# Side-chain swaps in a nanobody against a DUF2845 protein

The target was a DUF2845 domain-containing protein from Spartinivicinus, possibly one domain of it: MSAAGSKIIFIVMILFSIESYAMRCGSKLVLEGYSKSKVLKLCGKPQSKHTYSEKIIEKQENGTRKVFHTEKEVWLYKGVGGRKPREVIFDGDKVNAIKVAN

The starting binder was a nanobody (VHH): QVQLVESGGGLVQAGDSLRLSCAASGRTSSLAIMGWFRQAPGKERERVASILLIIGRTDYADSVKGRFTISRDNAKRTLYLQMNTLKPEDTAVYYCAAQDEDSEVYWGQGTQVTVSS

Predicted complex (target, then binder):
């Protein structure tokens, strides 16, 4: 199942061109918009977690700038079977992006 | 566990518009991505458009960008492809496809679109 499922998943991800939008955990797919609880159910605990701060600059009508900071939580999942690791980036409770980690 | 049924194909003239529909039934709550593919005689099946169901992000093949629009209704059981400014090169069998969260892929039977010059 898992070995055959891995080959099928790889072919289908290429067919739909979703490699930049998805993370695979066995046969399960994790996509943008999934909740933290759903990611845990599908993929289990990440290898590590960290947060970082993003600066948002809002230009005011009077030409001045207002600076806000938002925090993003990142979960690292180590690849299985030689696959590259993935970073799952959360905005609040929801997957905001999934990136290949180096 | 998921059935996909396309409709809306037919014979039209170049420059016309056509709207394809794909009705999904069965265990549709686990679907993650849907899309449209097409296959012209003697050619390989190619992706036309896709949509991530939770966030609504769309993607299009270069050959149809600006002319075709993928969408779905609020009930999330019907997928559409609005095809505008049709060209003879768009002649193909169009297939609805979906993938669930368990990575199973489902295909419809296809609907013929023929664009005459």
């Amino acid at each position: 199942m898992s070995a055959a499922g891995s080959k099928i998943i790889f072919i289908v991800m290429i067919l739909f061109s979703i490699e930049s939008y998805a993370m695979r955990c066995g046969s399960k797919l994790v996509l943008e918009g999934y909740s933290k609880s759903k990611v845990l159910k599908l993929c289990g605990k990440p290898q590590s977690k960290h947060t970082y701060s993003e600066k948002i600059i809002e230009k005011q009508e009077n030409g001045t700038r207002k600076v806000f900071h938002t925090e993003k939580e990142v979960w690292l999942y180590k690849g299985v079977g030689g696959r590259k690791p993935r970073e799952v980036i959360f905005d609040g409770d929801k997957v905001n992006a999934i990136k290949v980690a180096n | 566990q998921v059935q996909l049924v396309e409709s809306g194909g037919g014979l039209v003239q170049a420059g016309d518009s056509l709207r394809l529909s794909c009705a999904a039934s069965g265990r549709t709550s686990s679907l993650a991505i849907m899309g449209w593919f097409r296959q012209a005689p003697g050619k390989e099946r190619e992706r036309v458009a896709s949509i991530l169901l939770i966030i609504g992000r769309t993607d299009y093949a270069d050959s149809v960008k600006g002319r075709f629009t993928i969408s779905r209704d609020n009930a999330k059981r019907t997928l559409y492809l609005q095809m505008n400014t049709l060209k003879p090169e768009d002649t193909a069998v169009y297939y609805c496809a979906a993938q669930d969260e368990d990575s199973e892929v489902y295909w419809g039977q296809g609907t013929q679109v023929t664009v005459s010059s």

The target site combined a hydrophobic helix (I9, V12, L15, F16) with a more polar region of strands and loops (Y21, S27, K28, E32, Y34) and the nearby helical residue K38. The binder's framework and CDR1 packed around target F16, CDR2 met target Y21, E32 and Y34, and CDR3 ran from the hydrophobic helix along the strand bearing target L29. Numbering is sequential along each chain and follows no antibody scheme.

All structures and changes in binding described here were computed, and none was checked by experiment. Each step modified the current lead, meaning the best design up to that point.

## Step 1: S103N

Binder S103, in CDR3, lay against target I9 and hydrogen-bonded to the backbone of target S27. The swap to asparagine was predicted to be deleterious and was dropped. No reliable pose emerged, so the new contacts were unknown, but the longer amide may have been unable to reproduce serine's hydrogen bond.

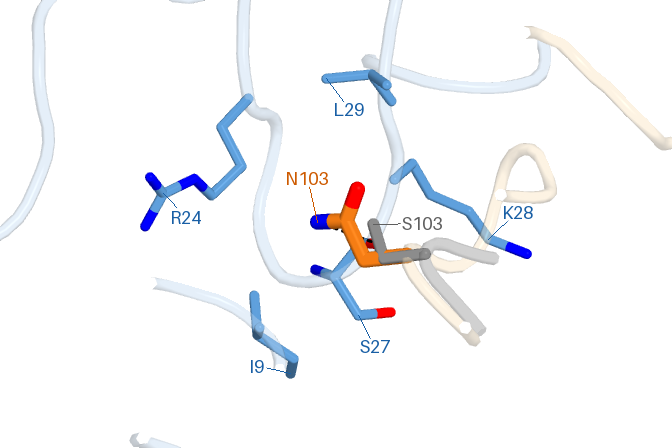
S103N near target I9, S27 and K28, with the old side chain gray, the new one orange and target residues blue. These views use one predicted model apiece and draw its polar contacts as dashes; the discussion ignores those that don't recur across predictions.

## Step 2: M34L, G35W and V105M

Binder M34 and G35, in CDR1, grazed target F16, while CDR3 residue V105 rested on target V12. The calculation disfavored the trio, and the starting design remained the lead. The complex could not be modelled with confidence. Tryptophan may have overfilled the space around glycine, although no swap could be blamed individually.

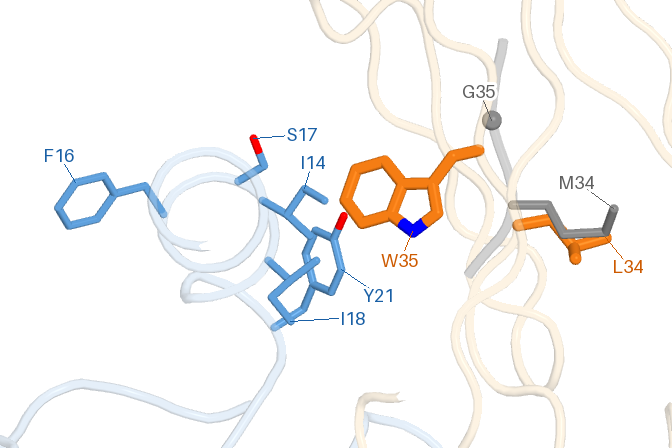
G35W and M34L near target F16, S17 and I18.

## Step 3: A98V

Binder A98, at the base of CDR3, made marginal contact with target F16. Valine was predicted to be neutral and was not adopted. Its contact was equally marginal, suggesting that the extra methyl groups covered little target surface.

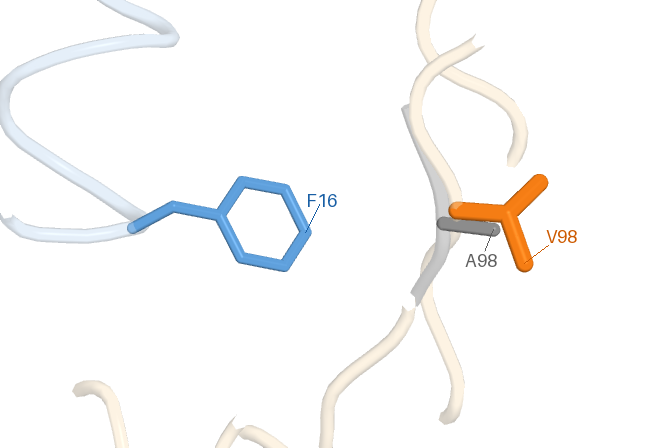
A98V beside target F16.

## Step 4: A32L

In CDR1, binder A32 brushed target L31 and Y34. Leucine was predicted to impair binding and was discarded. The variant had no dependable pose, so crowding by the larger side chain was only a possible explanation.

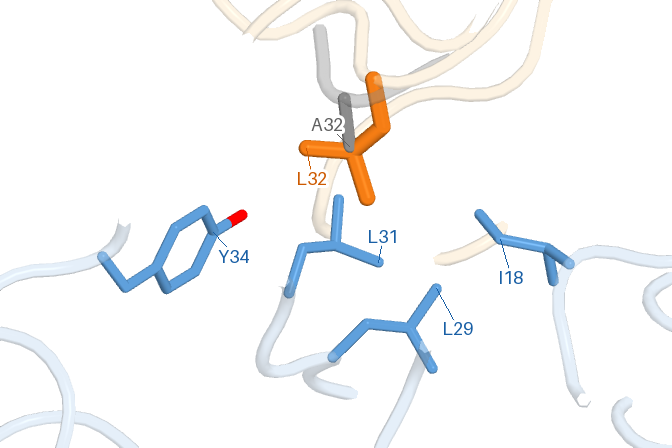
A32L with target L29, L31 and Y34.

## Step 5: E101D

Binder E101, in CDR3, formed a backbone hydrogen bond with target L29 and a salt bridge with target K38. It also packed against and hydrogen-bonded to target Y34. Predicted affinity increased with aspartate, and this variant became the current lead.

D101 kept the backbone bond and salt bridge, lost the hydrogen bond to target Y34 and met target L42. Binder D102 gained a hydrogen bond to target S27. Holding the same charge on a side chain one methylene shorter probably let the loop settle more comfortably along the target strand.

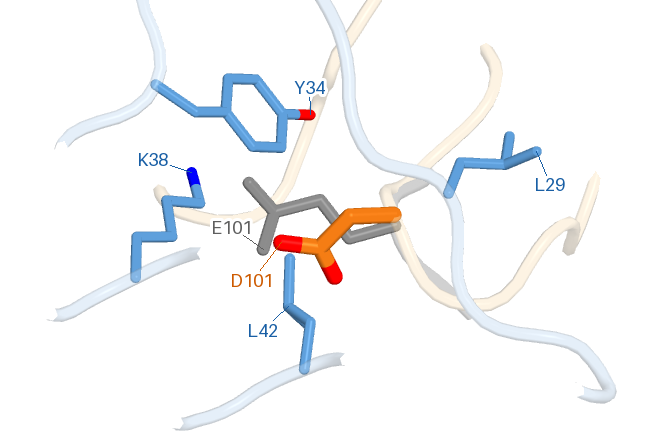
E101D among target L29, Y34, K38 and L42.

## Step 6: L52R

Binder L52, in CDR2, leaned on the ring of target Y21. Arginine was predicted to be strongly deleterious, and the lead kept its leucine. No trustworthy pose was available to explain this, though placing a charge in a nonpolar contact may have been costly in this background.

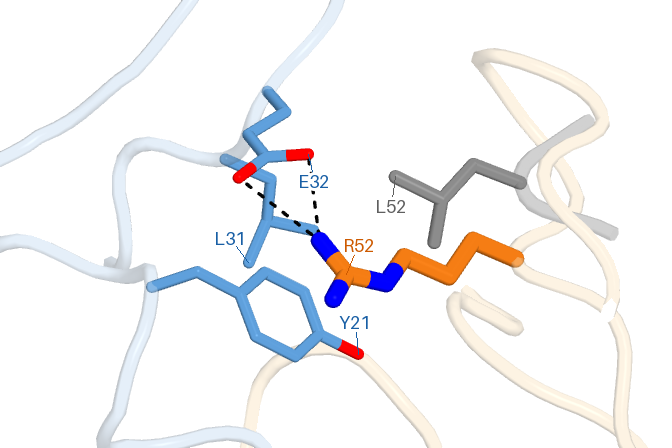
L52R near target Y21, L31 and E32.

## Step 7: Q99L

In the current lead, CDR3 residue Q99 sat among target V12, F16 and L29. Leucine was predicted to improve binding and was carried forward with E101D.

L99 touched the same residues, so the likely benefit was chemical: a hydrocarbon replaced an amide that had little to hydrogen-bond with in this greasy patch. Elsewhere, binder R47 gained a hydrogen bond to target S17, binder A97 reached target F16, and binder L52 moved from target Y21 to target L31.

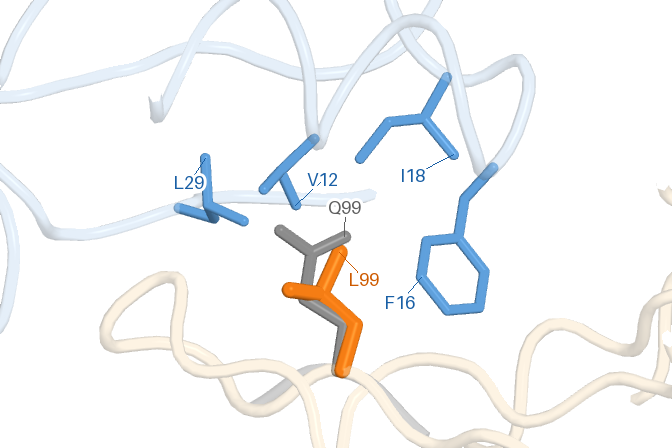
Q99L among target V12, F16, I18 and L29.

## Step 8: L52R

Binder L52 now rested on target L31. In this setting arginine was predicted to be harmless, but without a clear gain it was not kept. R52 preserved that contact and formed a salt bridge with target E32, while binder D101 lost packing against target Y34, perhaps offsetting the benefit. Only Q99L distinguished this variant from that of step 6, showing how much a swap can depend on its background.

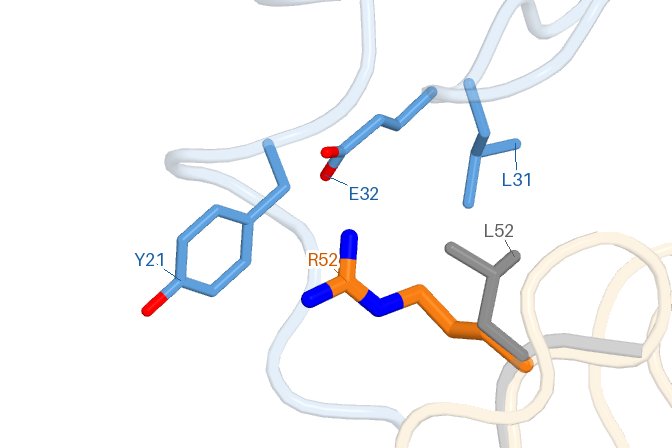
L52R with target Y21, L31 and E32.

## Step 9: A32Q, I33L and I55K

Binder A32 skimmed target L31 and Y34, its CDR1 neighbor I33 packed against target F16 and I18, and CDR2 residue I55 lay on target E32. Predicted affinity decreased, and the swaps were rejected.

The pose shifted. Binder Q32 met target Y34, L33 moved to target F10 and I14, and K55 scarcely reached target E32 despite their opposite charges. Framework residues F37 and R47 both left target F16. Losing that packing plausibly explained the result, but the responsible swap was not isolated.

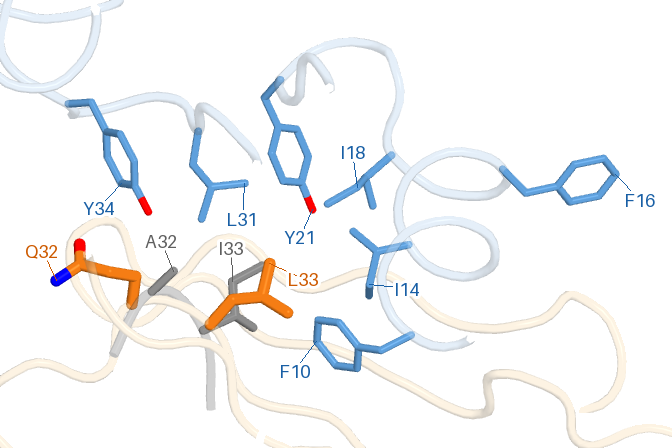
I33L and A32Q near target F10, I14, F16, I18 and Y34.

## Step 10: S103F

Binder S103 touched target I9 and held the backbone of target S27 through both its own backbone and its hydroxyl. Phenylalanine was strongly disfavored by the calculation, leaving the lead unchanged.

The ring contacted target I11, R24, S27, K28 and L29 in a displaced pose, where binder I33 lost target F16 and binder F37 lost target L15 and F16. Here the ring apparently found room only by disturbing the grip on the helix.

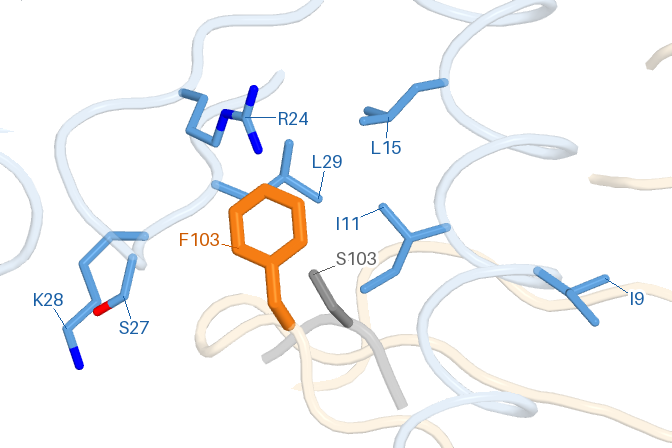
S103F with target I9, I11, R24, S27, K28 and L29.

## Step 11: L52R, R57K and S103F

In CDR2, binder L52 contacted target L31, and R57 formed a salt bridge with target E32. Binder S103 still engaged target I9 and S27. The combination was predicted to be beneficial, and all three swaps entered the current lead.

R52 lay against target Y21, K57 had no persistent target contact, and F103 nestled among target I9, M13, R24, S27, K28 and L29 without displacing the binder. Binder D101 regained its hydrogen bond to target Y34, while D102 lost its bond to target S27 and its packing on target K28.

The CDR2 changes may have allowed the ring to fit between helix and strand. Credit belonged to the set, however: on the same lead, L52R alone had been neutral and S103F very harmful in the predictions, and R57K was never tried alone.

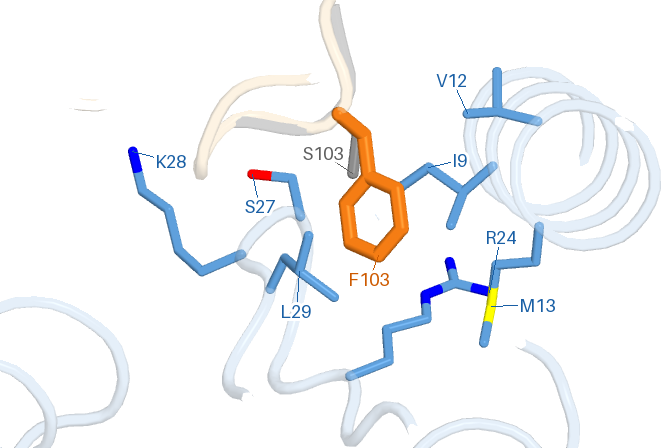
S103F among target I9, M13, R24, S27, K28 and L29.

## Step 12: F103Q

Binder F103 spanned the target's helix (I9, M13) and strand region (R24, S27, K28, L29). Glutamine was predicted to be very harmful and was discarded. No convincing pose remained, but a flexible polar amide presumably could not replace the broad nonpolar face of the ring.

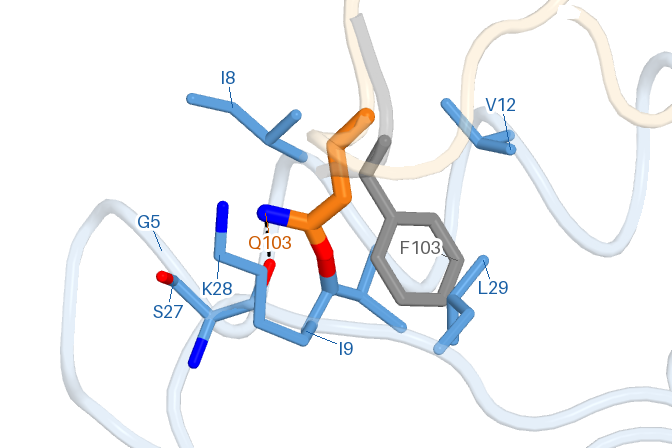
F103Q near target I9, V12, S27, K28 and L29.

## Step 13: A32G, I55N and D100W

Binder A32 lightly touched target L29, L31 and Y34, I55 packed against target E32, and CDR3 residue D100 grazed target L29. Predicted affinity decreased sharply, and none of the swaps was retained. With the pose uncertain, contacts offered no explanation. A looser CDR1, lost CDR2 packing or tryptophan's bulk could each have contributed.

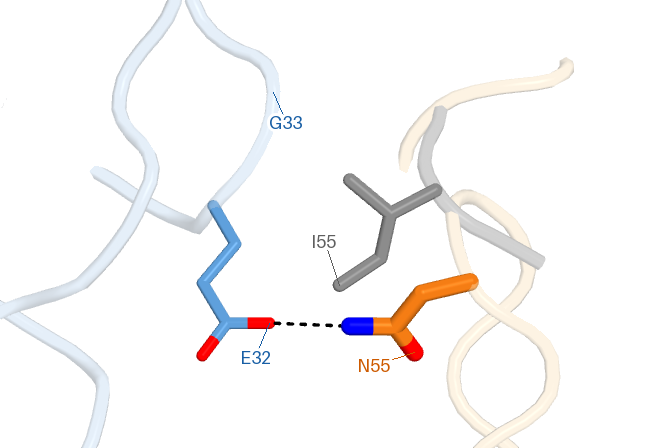
I55N beside target E32 and G33.

## Step 14: A98S, D101F and F103W

Binder A98 brushed target F16, D101 engaged target L29, Y34, K38 and L42, and F103 lay between the target's helix and strand. Together the swaps were predicted to impair binding severely, so the lead stood.

S98 remained peripheral. W103 packed widely and hydrogen-bonded to the backbone of target K28. F101 kept the backbone bond to target L29 and packing on target Y34, but lost the salt bridge, the side-chain hydrogen bond and the contact with target L42. Removing the partner of target K38 was a plausible cause, though not one tested separately.

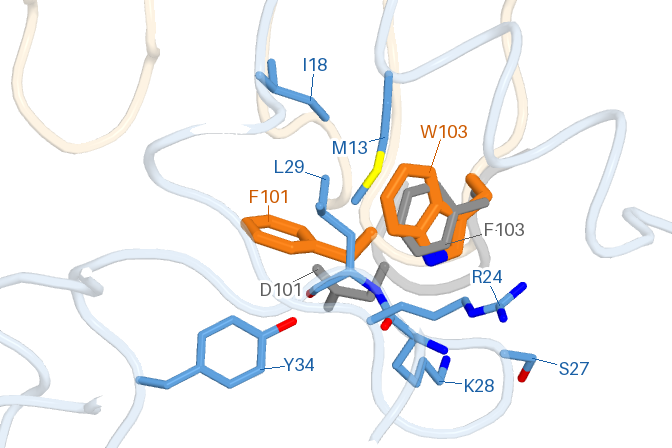
F103W and D101F with target M13, R24, K28, L29 and Y34.

## Step 15: I54V

Binder I54, in CDR2, covered target G33 and Y34. Predicted affinity was essentially unchanged with valine, and isoleucine stayed. V54 made the same contacts, implying that the missing carbon contributed little.

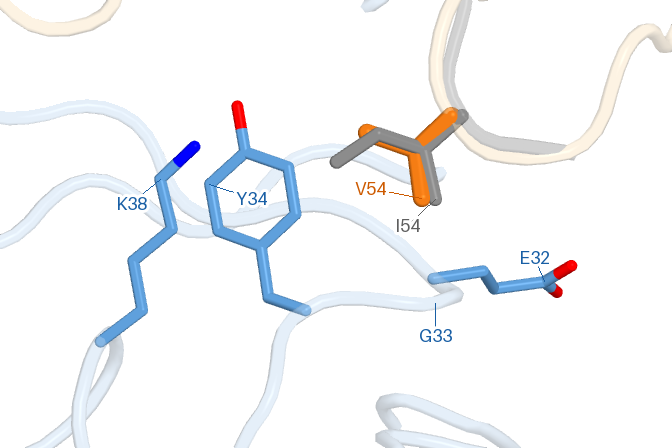
I54V beside target G33 and Y34.

## Step 16: F103R

The ring of binder F103 touched target I9, M13, S27 and L29, as well as the target's basic R24 and K28. The calculation heavily disfavored arginine, and phenylalanine was retained.

R103 hydrogen-bonded to the backbone of target S27 but lost target I9 and brought its positive charge close to target R24. Binder D102 recovered contacts with target S27 and K28, yet binder R47 and V105 left target F16, and R47 lost its bond to target S17. Repulsion and poorer helix packing probably outweighed the gains.

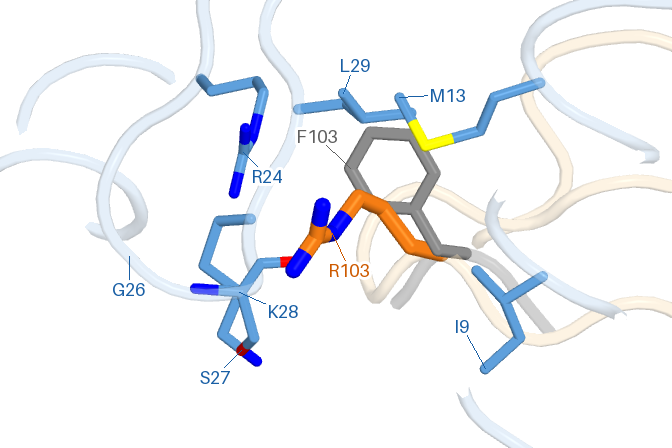
F103R near target I9, M13, R24, S27 and L29.

## Step 17: D100N

Binder D100 made only glancing contact with target L29. Asparagine was predicted to be neutral and was not carried forward. N100 stayed just as peripheral, suggesting that the charge at this position mattered little.

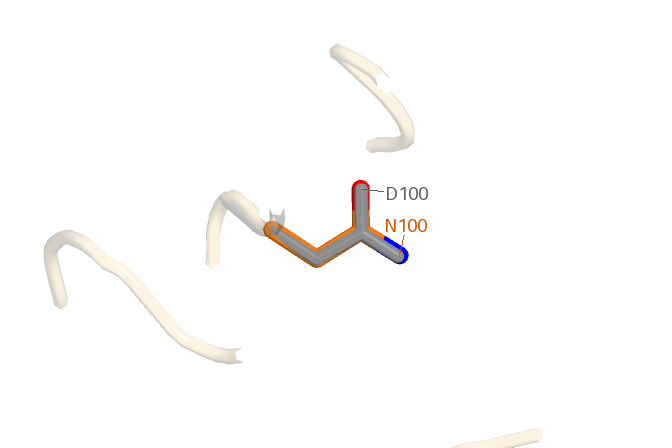
D100N, with no target residue close enough to be drawn.

## The resulting design

The best design carried L52R, R57K, Q99L, E101D and S103F. The calculation strongly favored it over the start, and its interface was modelled with confidence.

Final sequence: QVQLVESGGGLVQAGDSLRLSCAASGRTSSLAIMGWFRQAPGKERERVASIRLIIGKTDYADSVKGRFTISRDNAKRTLYLQMNTLKPEDTAVYYCAALDDDFEVYWGQGTQVTVSS

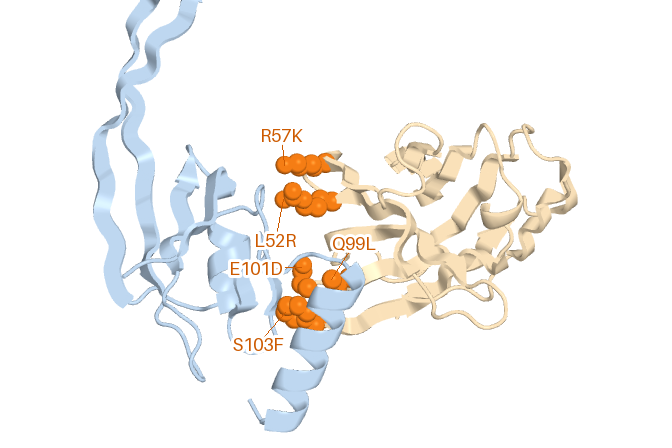
The whole final complex, with the target pale blue, the binder pale orange and side chains that differ from the start as orange spheres.

## What this target wants from a binder

The predictions favored hydrophobic coverage of target V12, L15 and F16, supplied by binder I33, F37, A97, L99, V105 and W107, with R47 alongside. Leucine suited position 99 better than glutamine. Along the target strand, they favored a short acid at binder position 101, bonded to the backbone of target L29 and paired with target K38, while binder D102 paired with target K28.

At binder position 103, phenylalanine was favored only in company with R52 and K57, so these are best treated as a unit. In CDR2, R52 covered target Y21, I55 lay on target E32, and either isoleucine or valine served at position 54.

The predictions argued against amides at binder position 103, a positive charge there beside target R24, and leucine at binder position 32. Bulky aromatics at binder positions 35, 100 and 101 were suspect, although they appeared only in combined swaps. Every variant seen to pull binder residues away from target F16 was disfavored.